Designing a minibinder against a DUF2218 protein

We start with a helical minibinder of 85 residues, which sits against the helices of a DUF2218 domain-containing protein from Xanthobacteraceae.

The target sequence is: MLQARAVFPTSSGSRYLQQLCKHWSHKFTVEFTPETGRIALGNDRVCRLEATPEHLVMVAEAPDAEALEHLEGVIVRHVQRFAFRENLDAVSWSAPQRN

The starting design is: MPLRGLSESRRRQVRRRLRRLARRTGKLSERDIEEAVEFYDRAFARARDGSDEEIARYYREFDRALERYFRRRGVSEEAIEEFLA

Predicted structure:
Amino acid sequence: MLQARAVFPTSSGSRYLQQLCKHWSHKFTVEFTPETGRIALGNDRVCRLEATPEHLVMVAEAPDAEALEHLEGVIVRHVQRFAFRENLDAVSWSAPQRN
Amino acid sequence: MPLRGLSESRRRQVRRRLRRLARRTGKLSERDIEEAVEFYDRAFARARDGSDEEIARYYREFDRALERYFRRRGVSEEAIEEFLA
Repeated sequence: MLQARAVFPTSSGSRYLQQLCKHWSHKFTVEFTPETGRIALGNDRVCRLEATPEHLVMVAEAPDAEALEHLEGVIVRHVQRFAFRENLDAVSWSAPQRN
Repeated sequence: MPLRGLSESRRRQVRRRLRRLARRTGKLSERDIEEAVEFYDRAFARARDGSDEEIARYYREFDRALERYFRRRGVSEEAIEEFLA
């Protein structure tokens, strides 16, 4: 399993986390609180979210580097749907790490 | 200005993804791609004025409508799910 992490500076992290988790709960297995979220997207792909007053932390987990990079794009694209007044273009993902 | 849901940068990003889907499947014409870009634009414009609950609903409705659109053009269920994930 590979993992990568990105940090989005925002004061609205809990709002976006809850919006995304609610949206994806119609399609995937999701567990969340205002501060944490876990979405199982299938095929060993997992998105984890953590919200603090200053950040939304996004974590992608996938079986290989290609799947990981694809999942990173999926997460950012969907967070951007809700964070439409903010810019995520500068958010960068850590190098893949074996988990 | 009030009519545009996507910035030009985001329109280009969506169009690139749709063209990749078209190349992979052979099922979407350039006209289909531009129609789909307009579906995206309208969805994002609609979401701007919604409550959090309405925004979630609007995006679910949009995803379902786009699934039907691709299905009618013969795009496989697997390709649709990958694209909309």

The binder's third helix supplies most of the contacts. Its D52 forms a salt bridge with target R15 and a hydrogen bond with target Q19, while its I55 rests on target F82. Binder Y59 lies against target R81 and F82 and hydrogen-bonds to the backbone of that arginine, whose charge pairs with binder D63. Binder R60 hydrogen-bonds to target H26.

From the second helix, F44 meets target R81, and R48 meets target F84. From the first, R10 leans on target Q80, and R17 lies against target R77, placing two positive charges close together. The backbone of the binder's last residue, A85, also hydrogen-bonds to target R77.

All structures and outcomes here are computed by comparing predicted interfaces, and none is measured. The starting design is our first lead.

Mutant 1. We begin with I55V, in the third helix, and the ranking is essentially unchanged. Valine is one carbon shorter than isoleucine but still reaches target F82, so either branched, nonpolar side chain seems to serve against that ring. We keep the starting design.

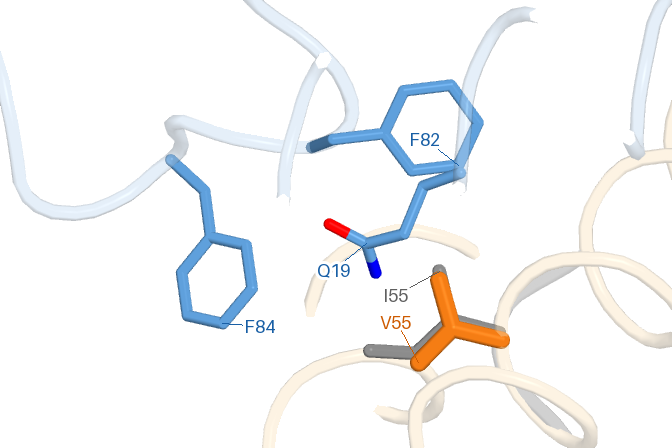
The binder's I55V mutation beside target Q19, F82 and F84, with the old side chain gray, the new one orange and target residues blue. In every panel, a dashed line is a polar contact in that particular model; the description keeps to bonds found in a majority of the models.

Mutant 2. R17N and D52E come together, and predicted binding is far weaker. The first removes the positive charge beside target R77, and the second lengthens the acid that engages target R15 and Q19. The mutant cannot be placed reliably on the target, so we have no new contacts to read, and we cannot divide the loss between the mutations.

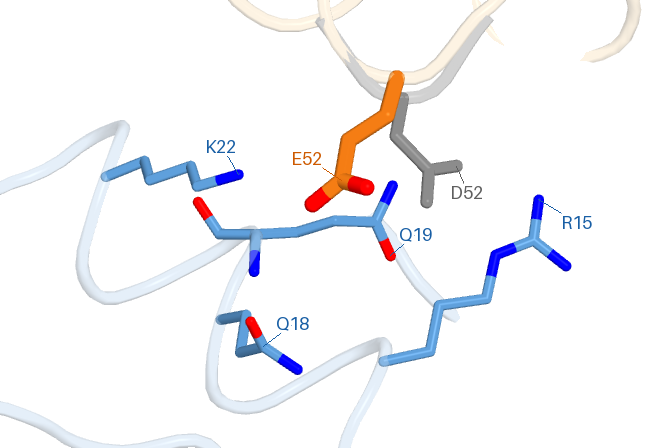
D52E near target R15, Q18, Q19 and K22, with the mutant overlaid on the earlier design's pose.

Mutant 3. F44K, in the second helix, ranks worse than the current lead. The phenylalanine lies against target R81, whereas the lysine mutant has no dependable placement. A plausible reason is that lysine brings a positive charge up to an arginine that already carries one.

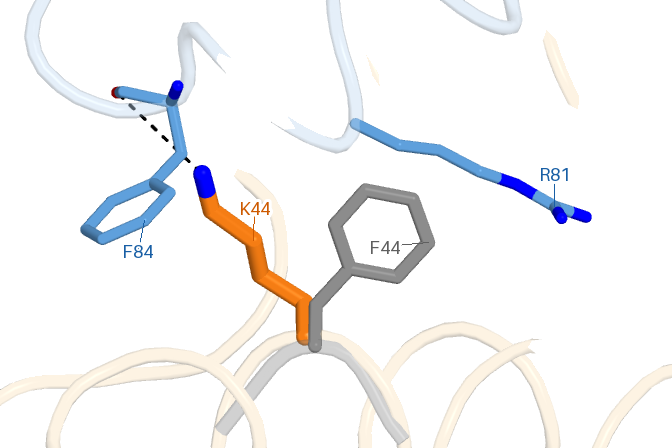
F44K shown with target R81 and F84.

Mutant 4. Pairing R60Y with D63S is predicted to impair binding severely. These third-helix mutations replace the hydrogen-bond partner of target H26 and the salt-bridge partner of target R81, and the binder's position becomes uncertain. Serine cannot supply the lost negative charge, which may matter, but either mutation could be responsible.

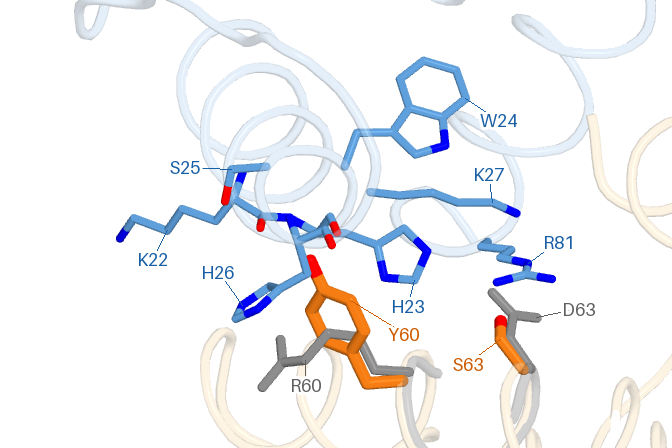
R60Y and D63S overlaid on the earlier design's pose, with target K22 through K27 and R81.

Mutant 5. With R17S, the binder is predicted to bind more weakly. Locally the chemistry looks attractive, since a like-charge pairing with target R77 becomes a hydrogen bond. But the whole binder shifts. Despite new contacts, including one from binder S7 to target D89, binder D52 leaves target Q19 and binder I55 leaves target F82. The long arginine may help seat the binder in spite of its charge.

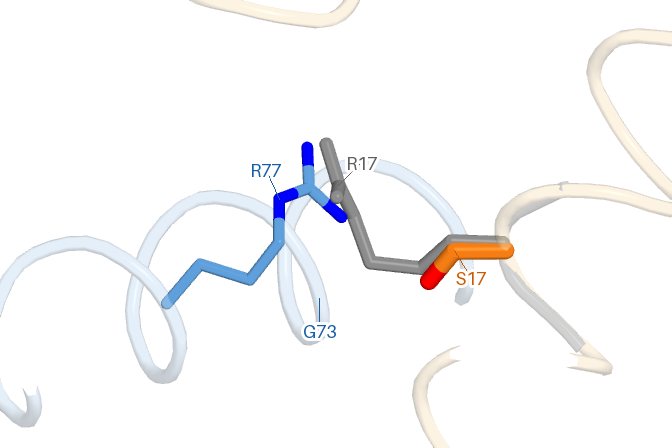
R17S near target G73 and R77, with the old binder overlaid on the mutant's pose.

Mutant 6. Next come R10V and R48M, which together rank far worse. In the current lead, these arginines lie against target Q80 and F84 respectively. Replacing them removes two charges and much of the reach at position 10, and no trustworthy arrangement emerges. We cannot tell which mutation costs more.

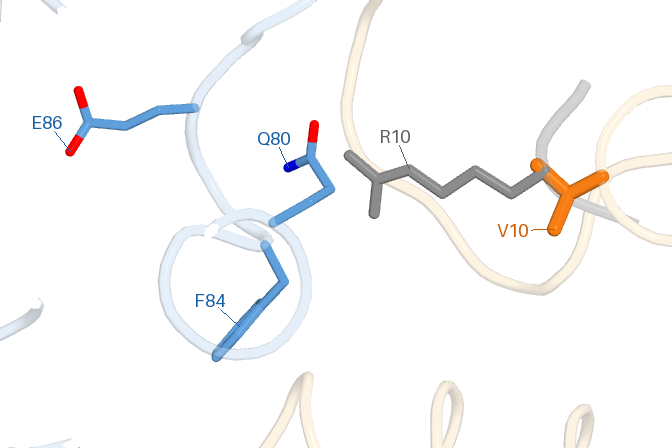
R10V shown with target Q80, F84 and E86.

Mutant 7. For R48D with Y59R, predicted binding is much weaker, and the starting design remains the current lead. A short acid replaces the arginine on target F84, and a positive side chain replaces the ring on target R81 and F82. Lost packing and repulsion from that target arginine are both possible, though the modelled complex is too uncertain to show either.

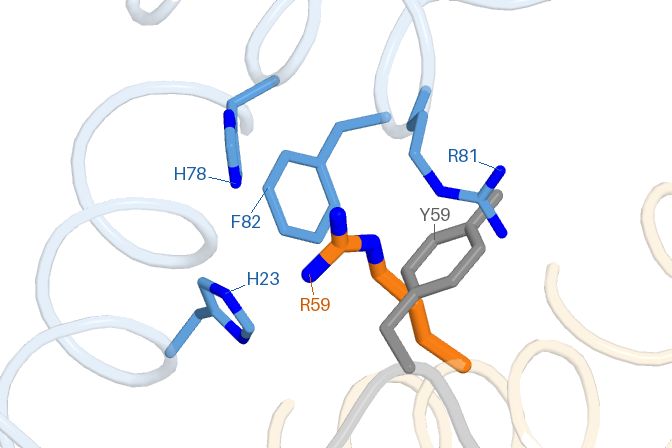
Y59R among target H23, H78, R81 and F82.

Mutant 8. F44Q is predicted to improve binding. Where phenylalanine meets target R81, glutamine settles against target F84. Binder I55 also gains contact with that ring, although binder D52 loses its hydrogen bond to target Q19. Set beside F44K, this suggests that the position accepts a polar side chain more readily when it is neutral. We carry F44Q forward.

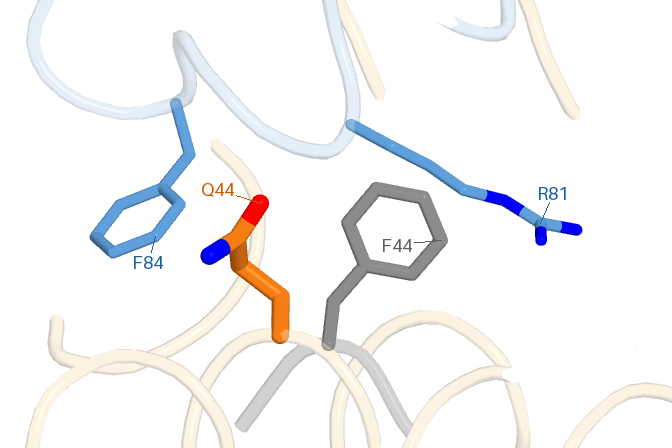
F44Q shown with target R81 and F84.

Mutant 9. Now we add A56V, in the third helix, and the mutant is predicted to bind far more tightly. Alanine makes no consistent contact, but valine reaches target Q19, K22 and H23, and binder D52 gains a backbone hydrogen bond with target Q19. The two extra methyl groups probably fill an empty space, since even polar residues offer carbon surfaces to rest against. A56V joins the current lead.

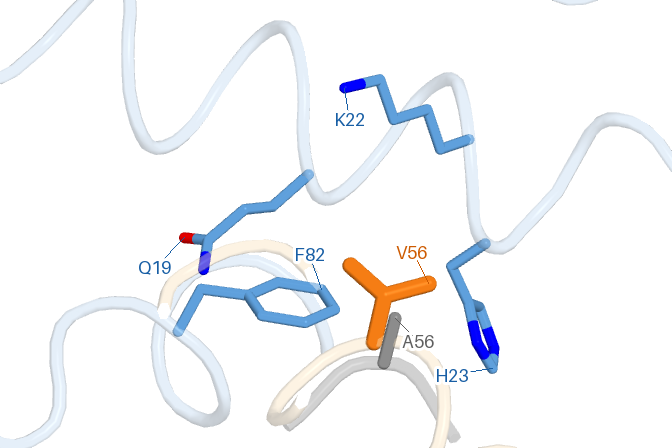
A56V among target Q19, K22, H23 and F82.

Mutant 10. I55V returns in this new background and ranks level with the current lead. Isoleucine now touches both target F82 and F84, and valine keeps both contacts. Once again the extra carbon seems dispensable. Isoleucine stays.

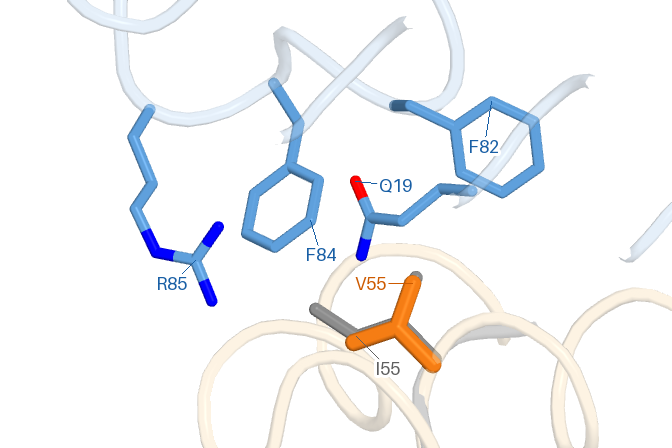
I55V beside target Q19, F82, F84 and R85.

Mutant 11. A47D, in the second helix, ranks far worse. Alanine only grazes target F84, and aspartate finds no stable partner. Elsewhere, salt bridges form from binder D49 to target R85 and from binder D52 to target K22, but D52 loses its packing against target R15, and binder I55 parts from target F84. The likely lesson is that a charge fits poorly beside this aromatic patch, and new salt bridges need not compensate.

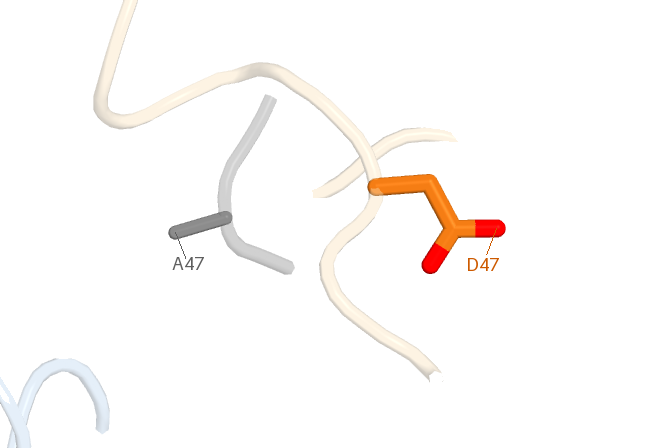
A47D, with the old binder overlaid on the mutant's pose and no target residue near enough to draw.

Mutant 12. Q13N leaves predicted binding about where it is. Neither amide makes a lasting contact with the target from this first-helix position, so shortening the side chain appears to have little to disturb. We retain glutamine.

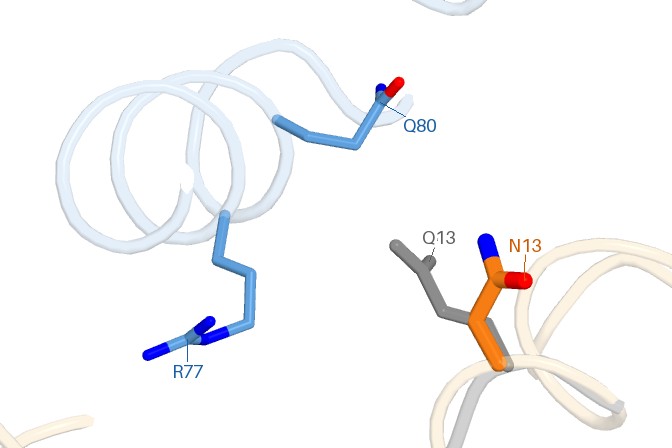
Q13N shown with target R77 and Q80.

Mutant 13. L3E and A85L alter the two ends of the binder, and predicted binding is stronger. Position 3 has no regular target contact before or after. At position 85, the current lead's alanine only brushes target V74, R77 and H78, whereas leucine nestles against target F28 and V74 and makes a backbone hydrogen bond to target R77. That nonpolar contact is the likelier explanation, but neither mutation is tested alone. Both go forward.

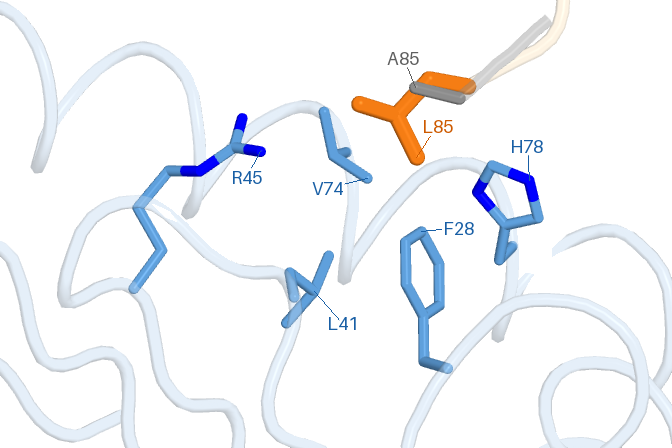
A85L among target F28, L41, R45, V74 and H78.

Mutant 14. I55T with Y59S makes no appreciable difference to the ranking. Threonine keeps isoleucine's contact with target F82 but gives up target F84. Serine trades tyrosine's packing against target R81 for hydrogen bonds to target H23 and R81 and contact with target F82. Binder R60 adds hydrogen bonds to target S25 and the backbone of target K22 and H23. These polar contacts may offset the lost bulk. Neither mutation is kept.

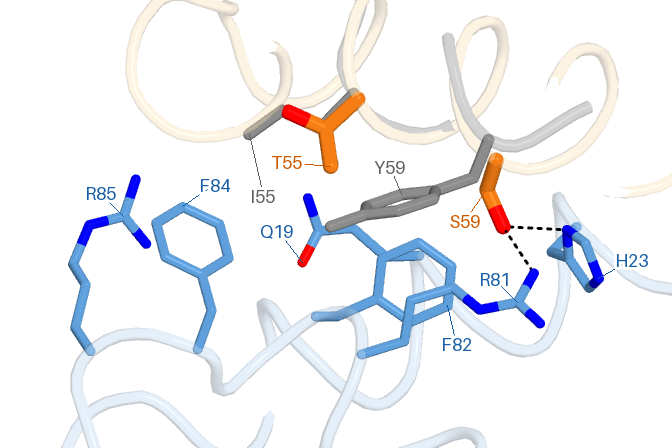
I55T and Y59S with target Q19, H23, R81, F82, F84 and R85.

Mutant 15. The F62Y mutant is predicted to bind about as tightly as the current lead. This third-helix phenylalanine just skims target R81, and tyrosine holds no consistent contact. Binder V56 and Y59 gain contact with target F82, and Y59 hydrogen-bonds to the backbone of target R81, yet these additions bring no clear benefit. The lead stands.

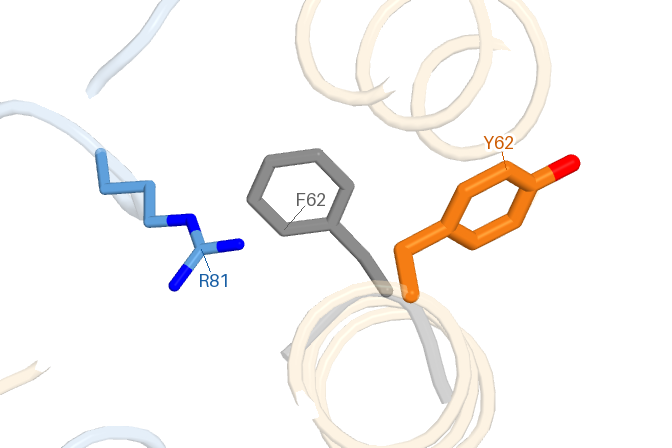
F62Y shown with target R81.

Mutant 16. Combining I55K with L84F makes predicted binding far weaker. At binder position 55, lysine lies against target F84 and R85, leaving target F82. At binder position 84, in the fourth helix, a glancing contact with target H78 gives way to packing against target R77. The binder shifts, separating its R17 from target R77 and its Q44 from target F84. A charge at the aromatic patch may be to blame, but so may the new ring.

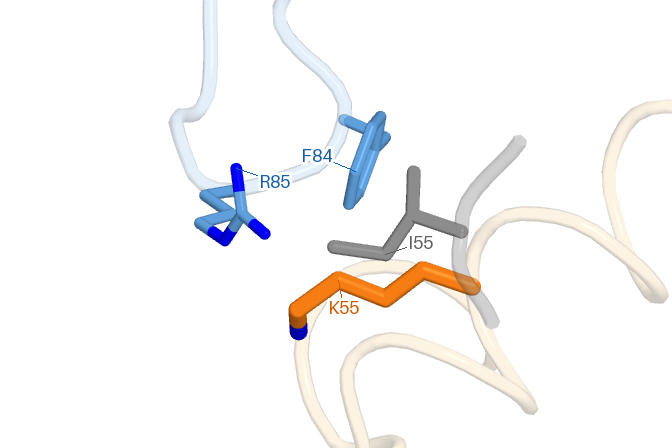
I55K near target F84 and R85, with the old binder overlaid on the mutant's pose.

Mutant 17. With Q13E, the ranking holds steady. Glutamine has no settled contact, and glutamate only brushes target Q80, while binder Y59 gains contact with target F82. As with Q13N, the position seems too peripheral to matter much, and the mutation is left behind.

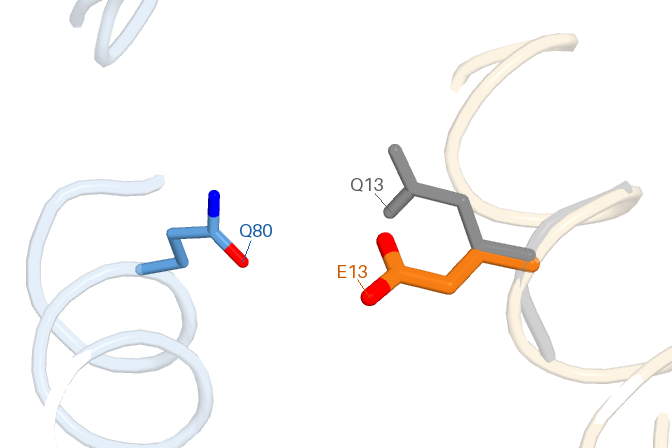
Q13E shown with target Q80.

Mutant 18. M1Q has no evident effect on predicted binding. Neither methionine nor glutamine engages the target consistently from the binder's opening loop, which probably explains the indifference. The current lead is unchanged.

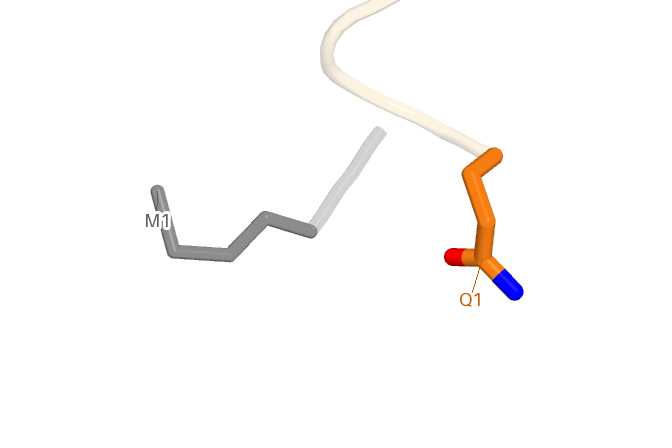
M1Q, with the old binder overlaid on the mutant's pose and no target residue near enough to draw.

The best design overall is therefore mutant 13, carrying L3E, F44Q, A56V and A85L. It ranks far better than the start, and its interface is predicted with confidence.

Its sequence is: MPERGLSESRRRQVRRRLRRLARRTGKLSERDIEEAVEFYDRAQARARDGSDEEIVRYYREFDRALERYFRRRGVSEEAIEEFLL

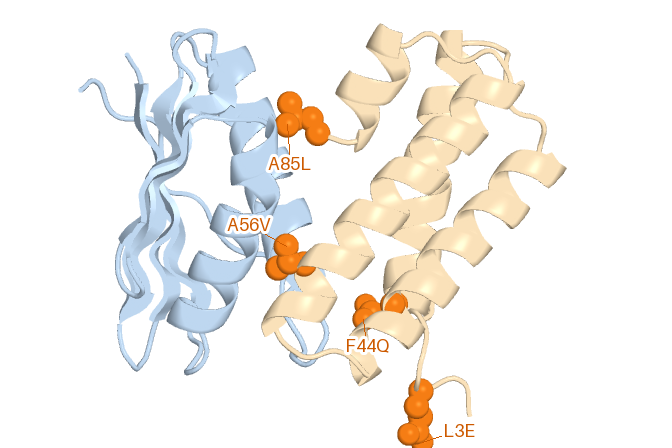
The whole final complex, with the target pale blue, the binder pale orange and side chains that differ from the start as orange spheres.

So what does this target want from a binder? The predictions favor close packing along the third helix, most clearly a valine at binder position 56 against target Q19, K22 and H23. They favor an uncharged, branched side chain at position 55 against target F82, with isoleucine and valine doing equally well. Around target F84, they favor neutral glutamine at binder position 44 and alanine at 47, alongside the retained arginine at 48. Leucine at 85 appears to suit target F28 and V74, though its benefit is seen only together with L3E.

Polar contacts surround this packing: binder D52, E53 and D63 pair with target R15, K22 and R81 respectively, and binder R60 hydrogen-bonds to target H26, although none is tested alone. Position 59 can meet target R81 with tyrosine or, alongside I55T, with serine.

The predictions argue against lysine at binder position 44, aspartate at 47, and trimming the arginine at 17 to serine, however awkward its charge looks. Paired mutations also cast suspicion on positive charge at 55 or 59 and on replacing the arginine at 48. Overall, they favor filling gaps with modest nonpolar side chains, keeping the existing charge pairs, and adding no new charge beside target F82 and F84.